# Side-chain edits in a minibinder against methyltransferase G

Our target is ribosomal RNA small subunit methyltransferase G from Rickettsia conorii.

Target sequence: MMEVPREIIEKLEIFQKLVKKWNKSINLVSDNTIHNFWQRHILDSLQLIQYIDNKEIHLVDIGSGSGLPGIVLSIAGVAQVSLIEADLRKCIFLEKASKISNNNIQIINQRIEKVEIDCSILTCRAFSNLNTIFNCIKNISVREKFLLLKGKNYLTEIVEAKERWLFGYLIHQSITCEEGKILEVSNLTKMI

Starting minibinder: MSARDRRALRQMRKARRQFKELRKDGNKDDKKAILRVIKLLDKLYKNYKKTRNPGDKRQMRQFLGDLKGLYPELKKQVKKGQEKAAAAN

Computed backbone of the complex, before any changes:
Amino acid sequence: MMEVPREIIEKLEIFQKLVKKWNKSINLVSDNTIHNFWQRHILDSLQLIQYIDNKEIHLVDIGSGSGLPGIVLSIAGVAQVSLIEADLRKCIFLEKASKISNNNIQIINQRIEKVEIDCSILTCRAFSNLNTIFNCIKNISVREKFLLLKGKNYLTEIVEAKERWLFGYLIHQSITCEEGKILEVSNLTKMI
Amino acid sequence: MSARDRRALRQMRKARRQFKELRKDGNKDDKKAILRVIKLLDKLYKNYKKTRNPGDKRQMRQFLGDLKGLYPELKKQVKKGQEKAAAAN
Repeated sequence: MMEVPREIIEKLEIFQKLVKKWNKSINLVSDNTIHNFWQRHILDSLQLIQYIDNKEIHLVDIGSGSGLPGIVLSIAGVAQVSLIEADLRKCIFLEKASKISNNNIQIINQRIEKVEIDCSILTCRAFSNLNTIFNCIKNISVREKFLLLKGKNYLTEIVEAKERWLFGYLIHQSITCEEGKILEVSNLTKMI
Repeated sequence: MSARDRRALRQMRKARRQFKELRKDGNKDDKKAILRVIKLLDKLYKNYKKTRNPGDKRQMRQFLGDLKGLYPELKKQVKKGQEKAAAAN
């Protein structure tokens, strides 16, 4: 179990309450995950912090929706987080939720493929398969690595991506879900 | 063809045999995933042997490296599937 300062836990509890409140009006998370929200969403996002050695970096979170994992990582200490979300209503939620963090959060209301940005780390949860992710981030420069929350089909996704992309990867076991994996990707280039 | 290239082609054939054997023990989803690995091995082998260009060589060598991680992970998944099926009976 990760040790987390009390102050961070308190902010994450405030964030969780805000997500639950807004979820009544805009679909931020699946209704069937509300009962176990801390495990299914907060811890599931927070576990990524153990793979972020330097928190004084710029992290981009794509398809941020409910702010998972991006806002959780900001609250946990990542110095600069940019959240890319195309849905205006979700961006309005993200603006409000971002105020919980003491760290810088930029919200970019735009389609991912139109965003031109540099970052050290890119995160993504429950957005799409690897081929789709790699295609849509063509204008985003990721200097260090990707941290991608994946489910049980992660091996198939890796094999499919290897048909079109060169990249290194590491696979970490999720601490919140037996079938969940954290896919760490580096040195991504498109095959010619 | 260099000695290094011939070694890589032999490694591709060896990997193919290993995945074929593993596939026999997999459930429906495992067999599907393993078959995709075998198809990619076959594609990369054929492409490099035909073209011998640097891009195909690089893709082949990277995928050989990837198999060092893919094989143990798929083997664990197959074993878990066998244990689950045994428990259900």

Every structure and binding effect I describe comes from computation rather than measurement.

## Candidate 1: Asp66→Val

Predicted affinity class for Asp66→Val: compromised. In the starting design, our first reference, Asp66 on binder helix 3 forms a salt bridge with the target's Lys162 and a backbone hydrogen bond to its Tyr169. Valine cannot pair with lysine's charge, which may be why this candidate finds no reliable pose. We keep aspartate.

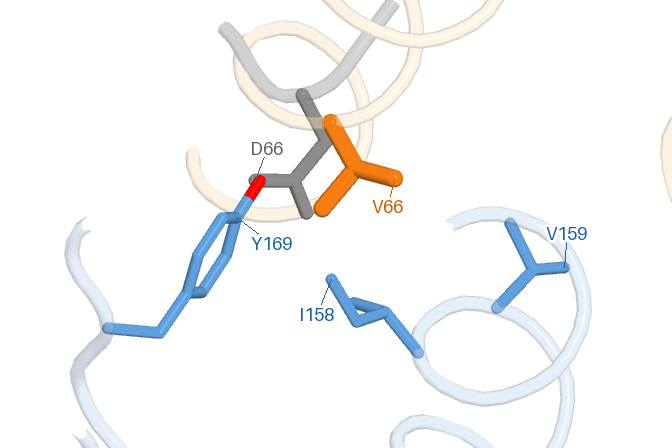
Asp66→Val near target Ile158, Val159 and Tyr169, with the old binder overlaid on the new pose, the old side chain gray, the new one orange and target residues blue. Only one of the repeated predictions is pictured each time, with dashes for its possible hydrogen bonds; the description keeps to bonds found in a majority of the models.

## Candidate 2: Ala33→Thr

I'd call Ala33→Thr a big winner for predicted binding. Alanine, on binder helix 2, only grazes the target's Thr156. Threonine hydrogen-bonds to that residue and packs against both it and target Val159, so its hydroxyl and methyl seem well matched to this partly polar patch. Elsewhere, binder Gln77 picks up target Leu155, while binder Gln62 loses its hydrogen bond to target Lys162. This becomes the reference.

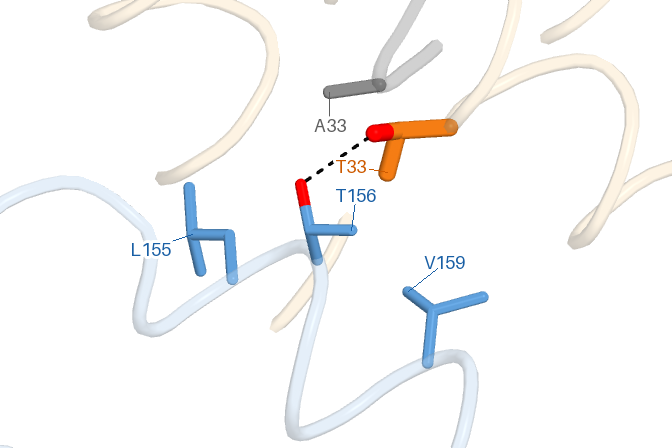
Ala33→Thr beside target Leu155, Thr156 and Val159.

## Candidate 3: Asp66→Gln

Honestly, the Asp66→Gln mutant looks like a big step backward in predicted binding. Aspartate has its salt bridge to target Lys162, whereas the glutamine version cannot be placed with confidence. Glutamine is polar but neutral, so I infer that the charge itself matters here. Aspartate stays.

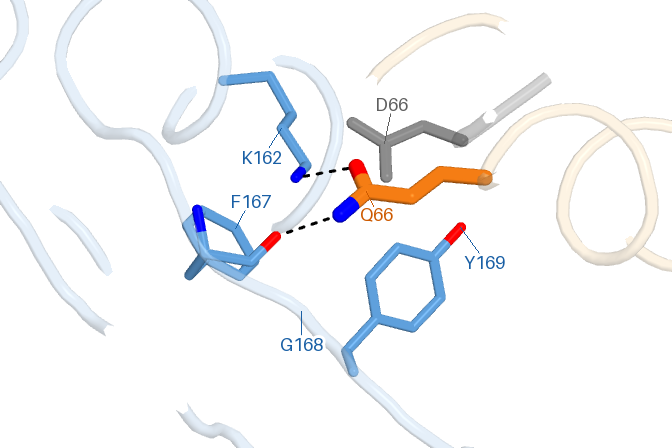
Asp66→Gln with target Lys162, Phe167, Gly168 and Tyr169.

## Candidate 4: Gln59→Met

Predicted affinity class for Gln59→Met: slightly improved. Both side chains, on binder helix 3, rest against the target's loop residues Leu166 and Met191, and methionine may simply suit those greasy neighbors better. Binder Thr33 and Leu40 lose their packing against target Thr156 and Glu163, respectively, but we carry Met59 forward.

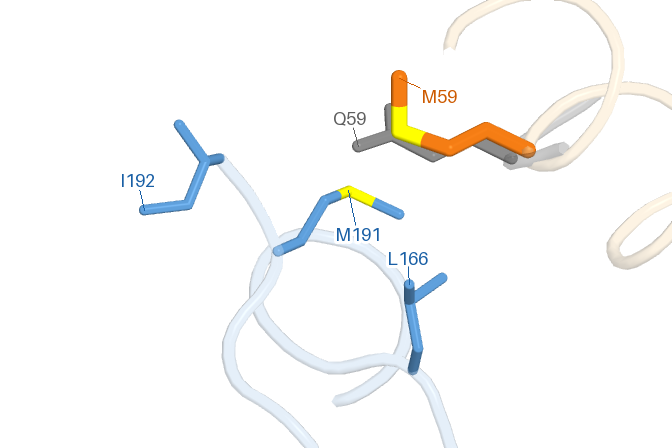
Gln59→Met near target Leu166, Met191 and Ile192.

## Candidate 5: Met60→Tyr/Asp66→Glu

I'd call Met60→Tyr/Asp66→Glu a winner for modelled binding. Binder position 60 makes no lasting contact with the target either way. Glu66 keeps the salt bridge to target Lys162 and the backbone bond to Tyr169, trades packing on Tyr169 for target Phe167, and hydrogen-bonds to the Phe167 backbone. Binder Phe63 also gains target Leu166 and Met191.

Glutamate's longer reach is a tempting explanation, but the edits arrive together, so I can credit neither alone. Both enter the reference.

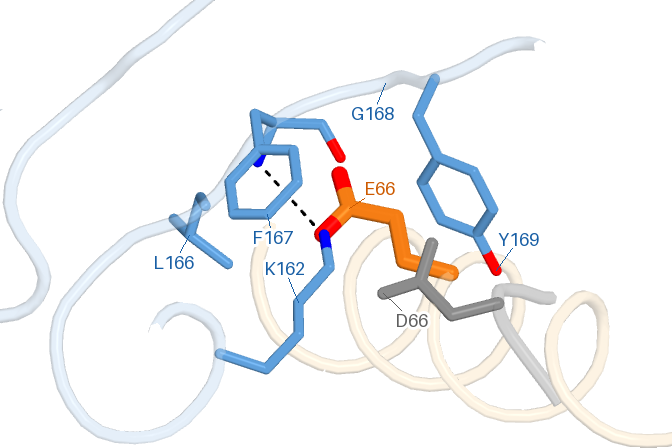
Asp66→Glu with target Lys162 and Leu166 through Tyr169.

## Candidate 6: Leu70→Val/Leu74→Tyr/Gln77→Met

Honestly, Leu70→Val/Leu74→Tyr/Gln77→Met looks like a major setback in the predictions. On helix 3 of the reference, Leu70 sits against the target's Ile158 and Tyr169, while Leu74 and Gln77 cover its Leu155. After the edits, no convincing pose emerges. Shortening one leucine and enlarging the other could spoil a close hydrophobic fit, though I cannot single out a culprit. We keep none of them.

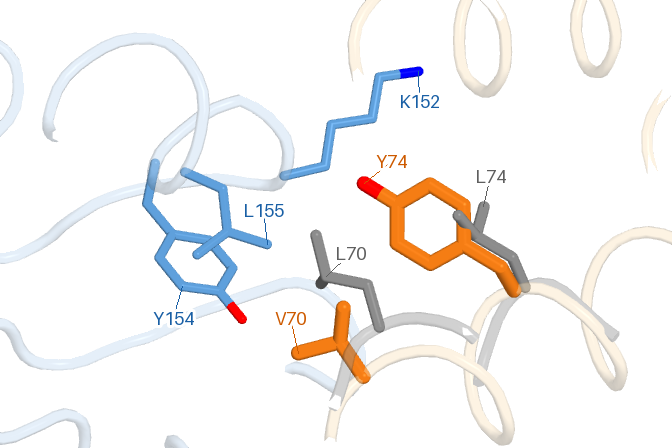
Leu70→Val/Leu74→Tyr near target Lys152, Tyr154 and Leu155, with the old binder overlaid on the new pose.

## Candidate 7: Leu40→Ile

Expected affinity class for Leu40→Ile: compromised. From binder helix 2, both isomers pack against the target's Lys162 and Glu163, so the contacts don't explain the loss. Perhaps branching next to the backbone fits this helical site less comfortably. Leucine stays.

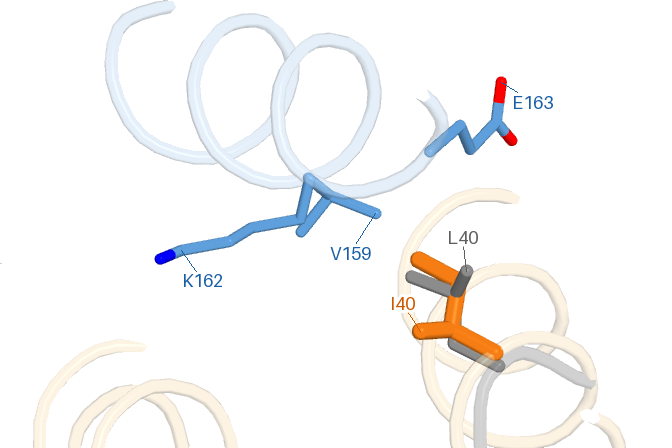
Leu40→Ile beside target Val159, Lys162 and Glu163.

## Candidate 8: Met59→Gln

I'd call Met59→Gln a loser for predicted binding. Methionine touches target Leu166, and glutamine keeps that contact and even adds target Ile192. So touching more residues need not help. This reversal agrees with candidate 4 and suggests that these hydrophobic partners prefer a nonpolar neighbor. We hold on to Met59.

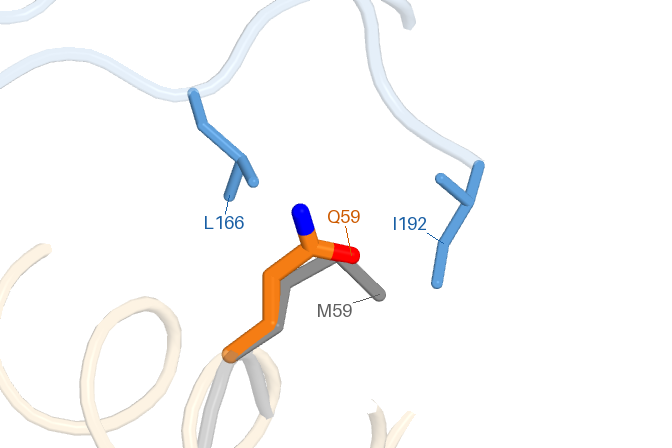
Met59→Gln with target Leu166 and Ile192.

## Candidate 9: Met59→Lys/Tyr60→Phe/Ala88→Lys

Honestly, the Met59→Lys/Tyr60→Phe/Ala88→Lys mutant looks like a large step backward in computed affinity. Lys59 retains target Leu166, packs against Met191 and hydrogen-bonds to the target's backbone from Lys190 through Ile192. Binder positions 60 and 88 have no stable contacts before or after.

Meanwhile, binder Phe63 loses its hold on target Lys162, Leu166 and Met191. That loss may outweigh the new bonds, but which edit causes it is unclear. The reference stands.

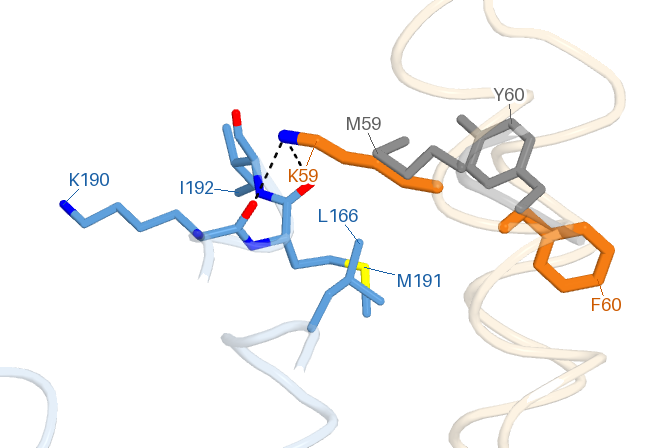
Met59→Lys/Tyr60→Phe near target Leu166, Lys190, Met191 and Ile192.

## Candidate 10: Met59→Lys/Glu66→Asp/Lys68→Met

Predicted affinity class for Met59→Lys/Glu66→Asp/Lys68→Met: essentially unaltered. Binder residue 59 lets go of target Leu166, and residue 68 engages the target in neither form. Asp66 gives up target Phe167 but packs against Tyr169 and preserves the Lys162 salt bridge. Either acid appears workable, and Lys59 is not always costly, although opposing effects could be cancelling. Nothing is carried forward.

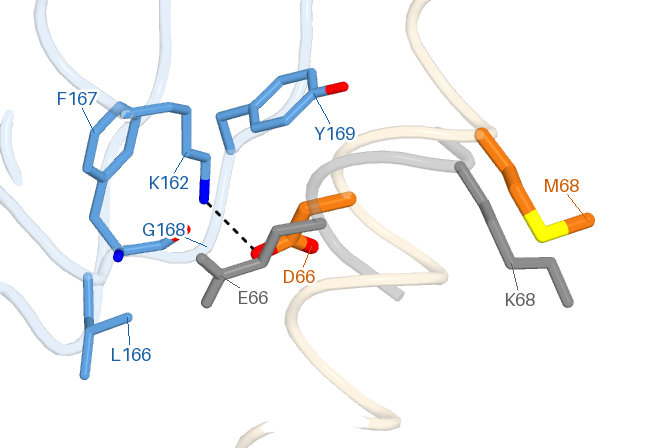
Glu66→Asp/Lys68→Met with target Lys162 and Leu166 through Tyr169.

## Candidate 11: Arg36→Leu/Phe63→Val/Glu73→Phe

I'd call Arg36→Leu/Phe63→Val/Glu73→Phe a loser for modelled binding. On binder helix 2, Leu36 still packs against target Val159 and Glu160 but forfeits arginine's salt bridges to Glu160 and Glu163. Val63 keeps only target Leu166, and Phe73 touches the target's Leu155 and Ile171 just as glutamate does. Binder Glu66 also loses target Phe167. I suspect the missing charge pairs, though nothing isolates them. We leave these edits behind.

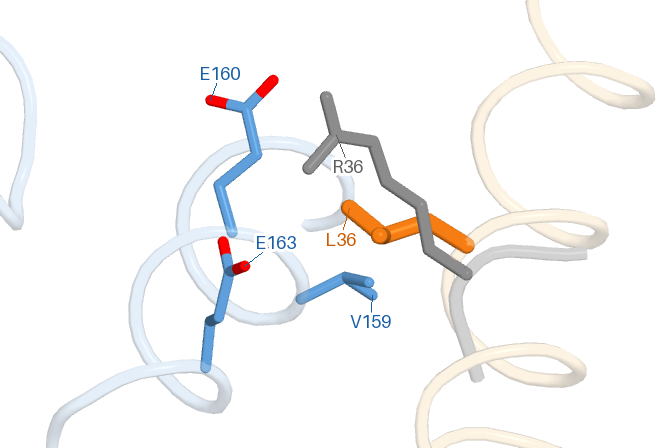
Arg36→Leu beside target Val159, Glu160 and Glu163.

## Candidate 12: Phe63→Gln/Glu66→Asp/Glu73→Tyr

Honestly, Phe63→Gln/Glu66→Asp/Glu73→Tyr looks like an improvement in predicted binding. Gln63 keeps target Leu166 while releasing Lys162 and Met191. Asp66 swaps its contacts with target Phe167 for packing on Tyr169, with the salt bridge intact. Tyr73 meets the same target residues as before, Leu155 and Ile171, and binder Arg36 adds packing against target Glu163.

An aromatic ring might suit that leucine and isoleucine, but the contacts offer no clear explanation for the gain. The whole set joins the reference.

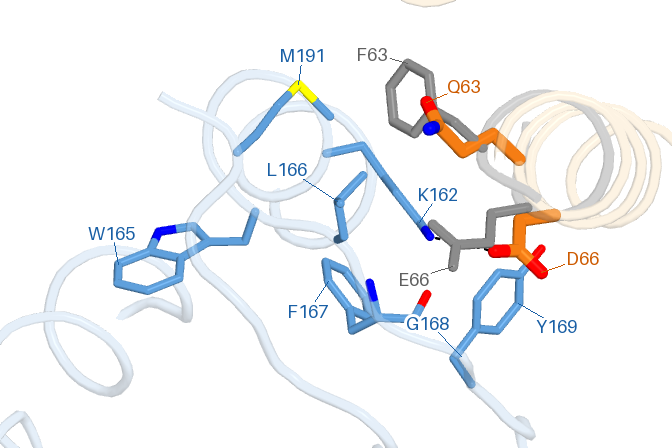
Glu66→Asp/Phe63→Gln with target Lys162, Trp165 through Tyr169, and Met191.

## Candidate 13: Asp66→Phe

Computed affinity class for Asp66→Phe: severely compromised. The salt bridge to target Lys162 disappears, and the binder adopts a different pose, with Phe66 against target residues including Val4, Leu46, Ile49 and Ile175. I read those new contacts as a symptom of losing the acidic anchor. We retain Asp66.

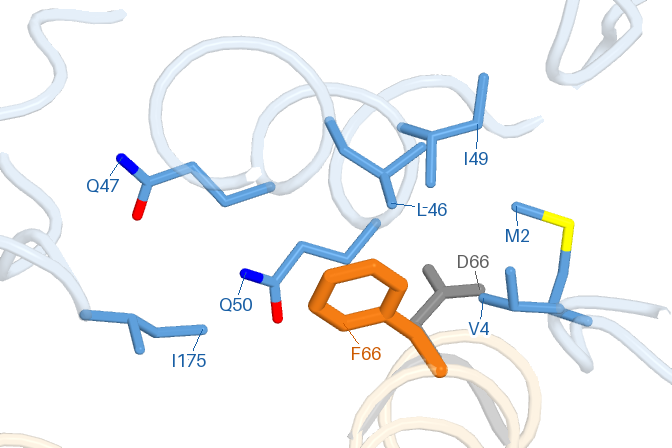
Asp66→Phe near target Met2, Val4, Leu46, Gln47, Ile49, Gln50 and Ile175, with the old binder overlaid on the new pose.

## Candidate 14: Leu40→Met/Tyr73→Met

I'd call Leu40→Met/Tyr73→Met a heavy loser for expected binding. Met40 keeps target Glu163 but shifts from Lys162 to Val159, while Met73 retains tyrosine's partners. Binder Thr33 loses its hydrogen bond to target Thr156, and Arg36 loses packing against target Val159 and Glu163. Helix 2 may be seated less well, despite added contacts from helix 3, though either edit could be responsible. Neither is kept.

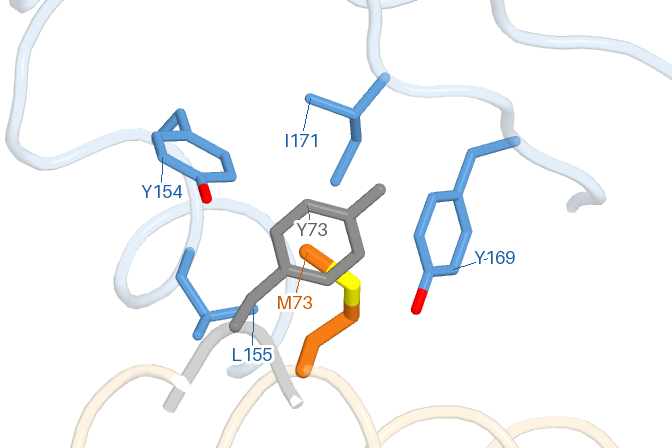
Tyr73→Met with target Tyr154, Leu155, Tyr169 and Ile171.

## Candidate 15: Leu35→Lys/Tyr73→Glu

Honestly, the Leu35→Lys/Tyr73→Glu mutant looks like a wash in the predictions. Position 35, on binder helix 2, has no consistent target partner with either residue. Glu73 maintains the packing against target Leu155 and Ile171 and adds a hydrogen bond to Tyr154, while a little packing is lost elsewhere. That cautions us against crediting tyrosine alone for candidate 12. The reference is unchanged.

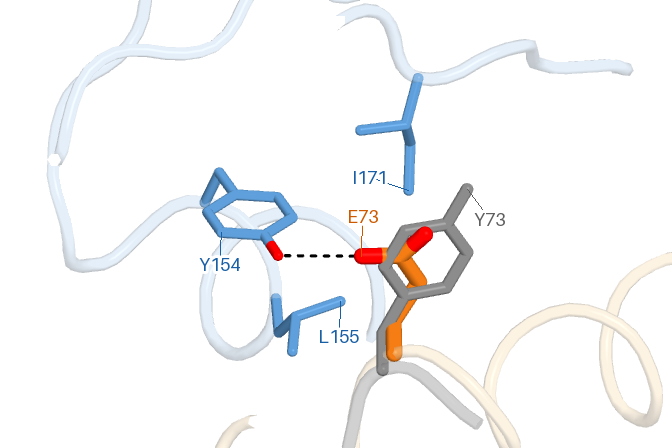
Tyr73→Glu beside target Tyr154, Leu155 and Ile171.

## Candidate 16: Glu21→Lys

Predicted affinity class for Glu21→Lys: about the same. Neither side chain, on binder helix 1, makes sustained contact with the target, which probably explains why reversing the charge matters so little. Some contacts shift elsewhere, with binder Lys84 approaching the like-charged target Lys152. We stay with Glu21.

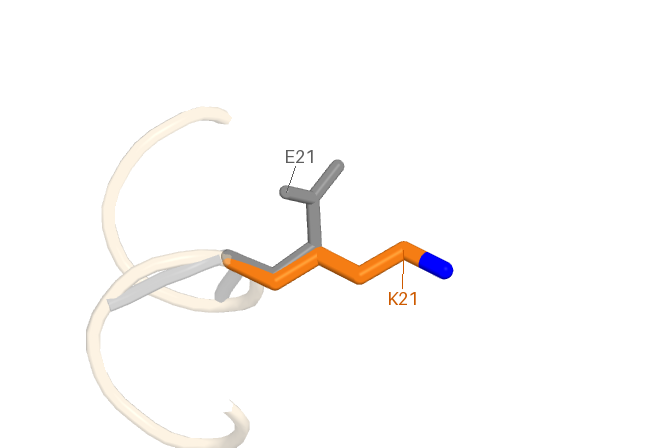
Glu21→Lys, with no target residue near enough to draw.

## Candidate 17: Asp66→Trp/Tyr73→Phe

I'd call Asp66→Trp/Tyr73→Phe a big loser for predicted binding. In the reference, Asp66 pairs with target Lys162 and Tyr73 lies against target Leu155 and Ile171, but this candidate has no trustworthy pose. Phenylalanine removes just a hydroxyl, whereas tryptophan replaces an acid with a bulky ring system. Given the single edits at position 66, I suspect the tryptophan. We adopt neither edit.

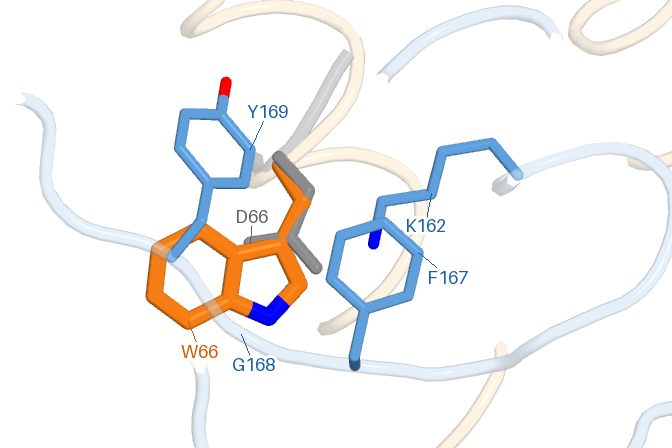
Asp66→Trp with target Lys162, Phe167, Gly168 and Tyr169.

## Ala33→Thr/Gln59→Met/Met60→Tyr/Phe63→Gln/Glu73→Tyr

The best design overall is candidate 12, which carries these edits and is predicted to bind far better than the start, with a confidently modelled interface.

Final sequence: MSARDRRALRQMRKARRQFKELRKDGNKDDKKTILRVIKLLDKLYKNYKKTRNPGDKRMYRQQLGDLKGLYPYLKKQVKKGQEKAAAAN

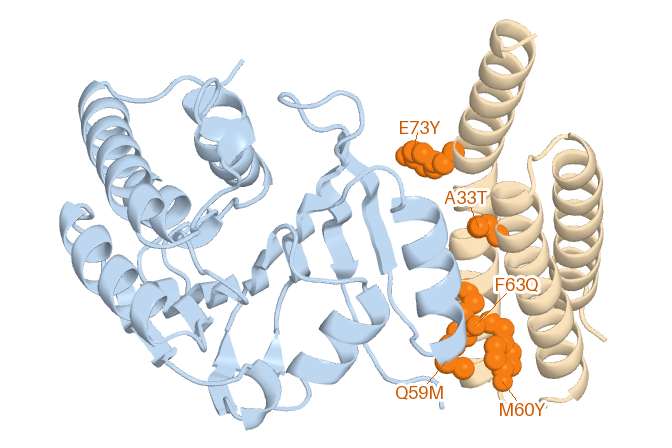
The whole final complex, with the target pale blue, the binder pale orange and side chains that differ from the start as orange spheres.

So what does this target want? On binder helix 3, the predictions favor an acid at position 66, aspartate or glutamate, facing target Lys162. Around it, they favor keeping Leu70 against target Ile158 and Tyr169, and Leu74 and Gln77 against target Leu155, although those positions are tested only together. Methionine is preferred to glutamine at 59, even without a steady contact in the final model. Gln63 works against target Leu166, and position 73 seems to accept tyrosine or glutamate.

On binder helix 2, the predictions strongly favor threonine over alanine at 33, where it hydrogen-bonds to target Thr156 and joins binder Val37 against target Val159. They also favor leucine at 40 and, less certainly, arginine at 36 facing the target's Glu160 and Glu163.

Above all, they argue against an uncharged residue at binder position 66. I would also avoid isoleucine at 40 and wholesale reshaping around Leu70 and Leu74, and I would never take extra contacts alone as a sign of better predicted binding.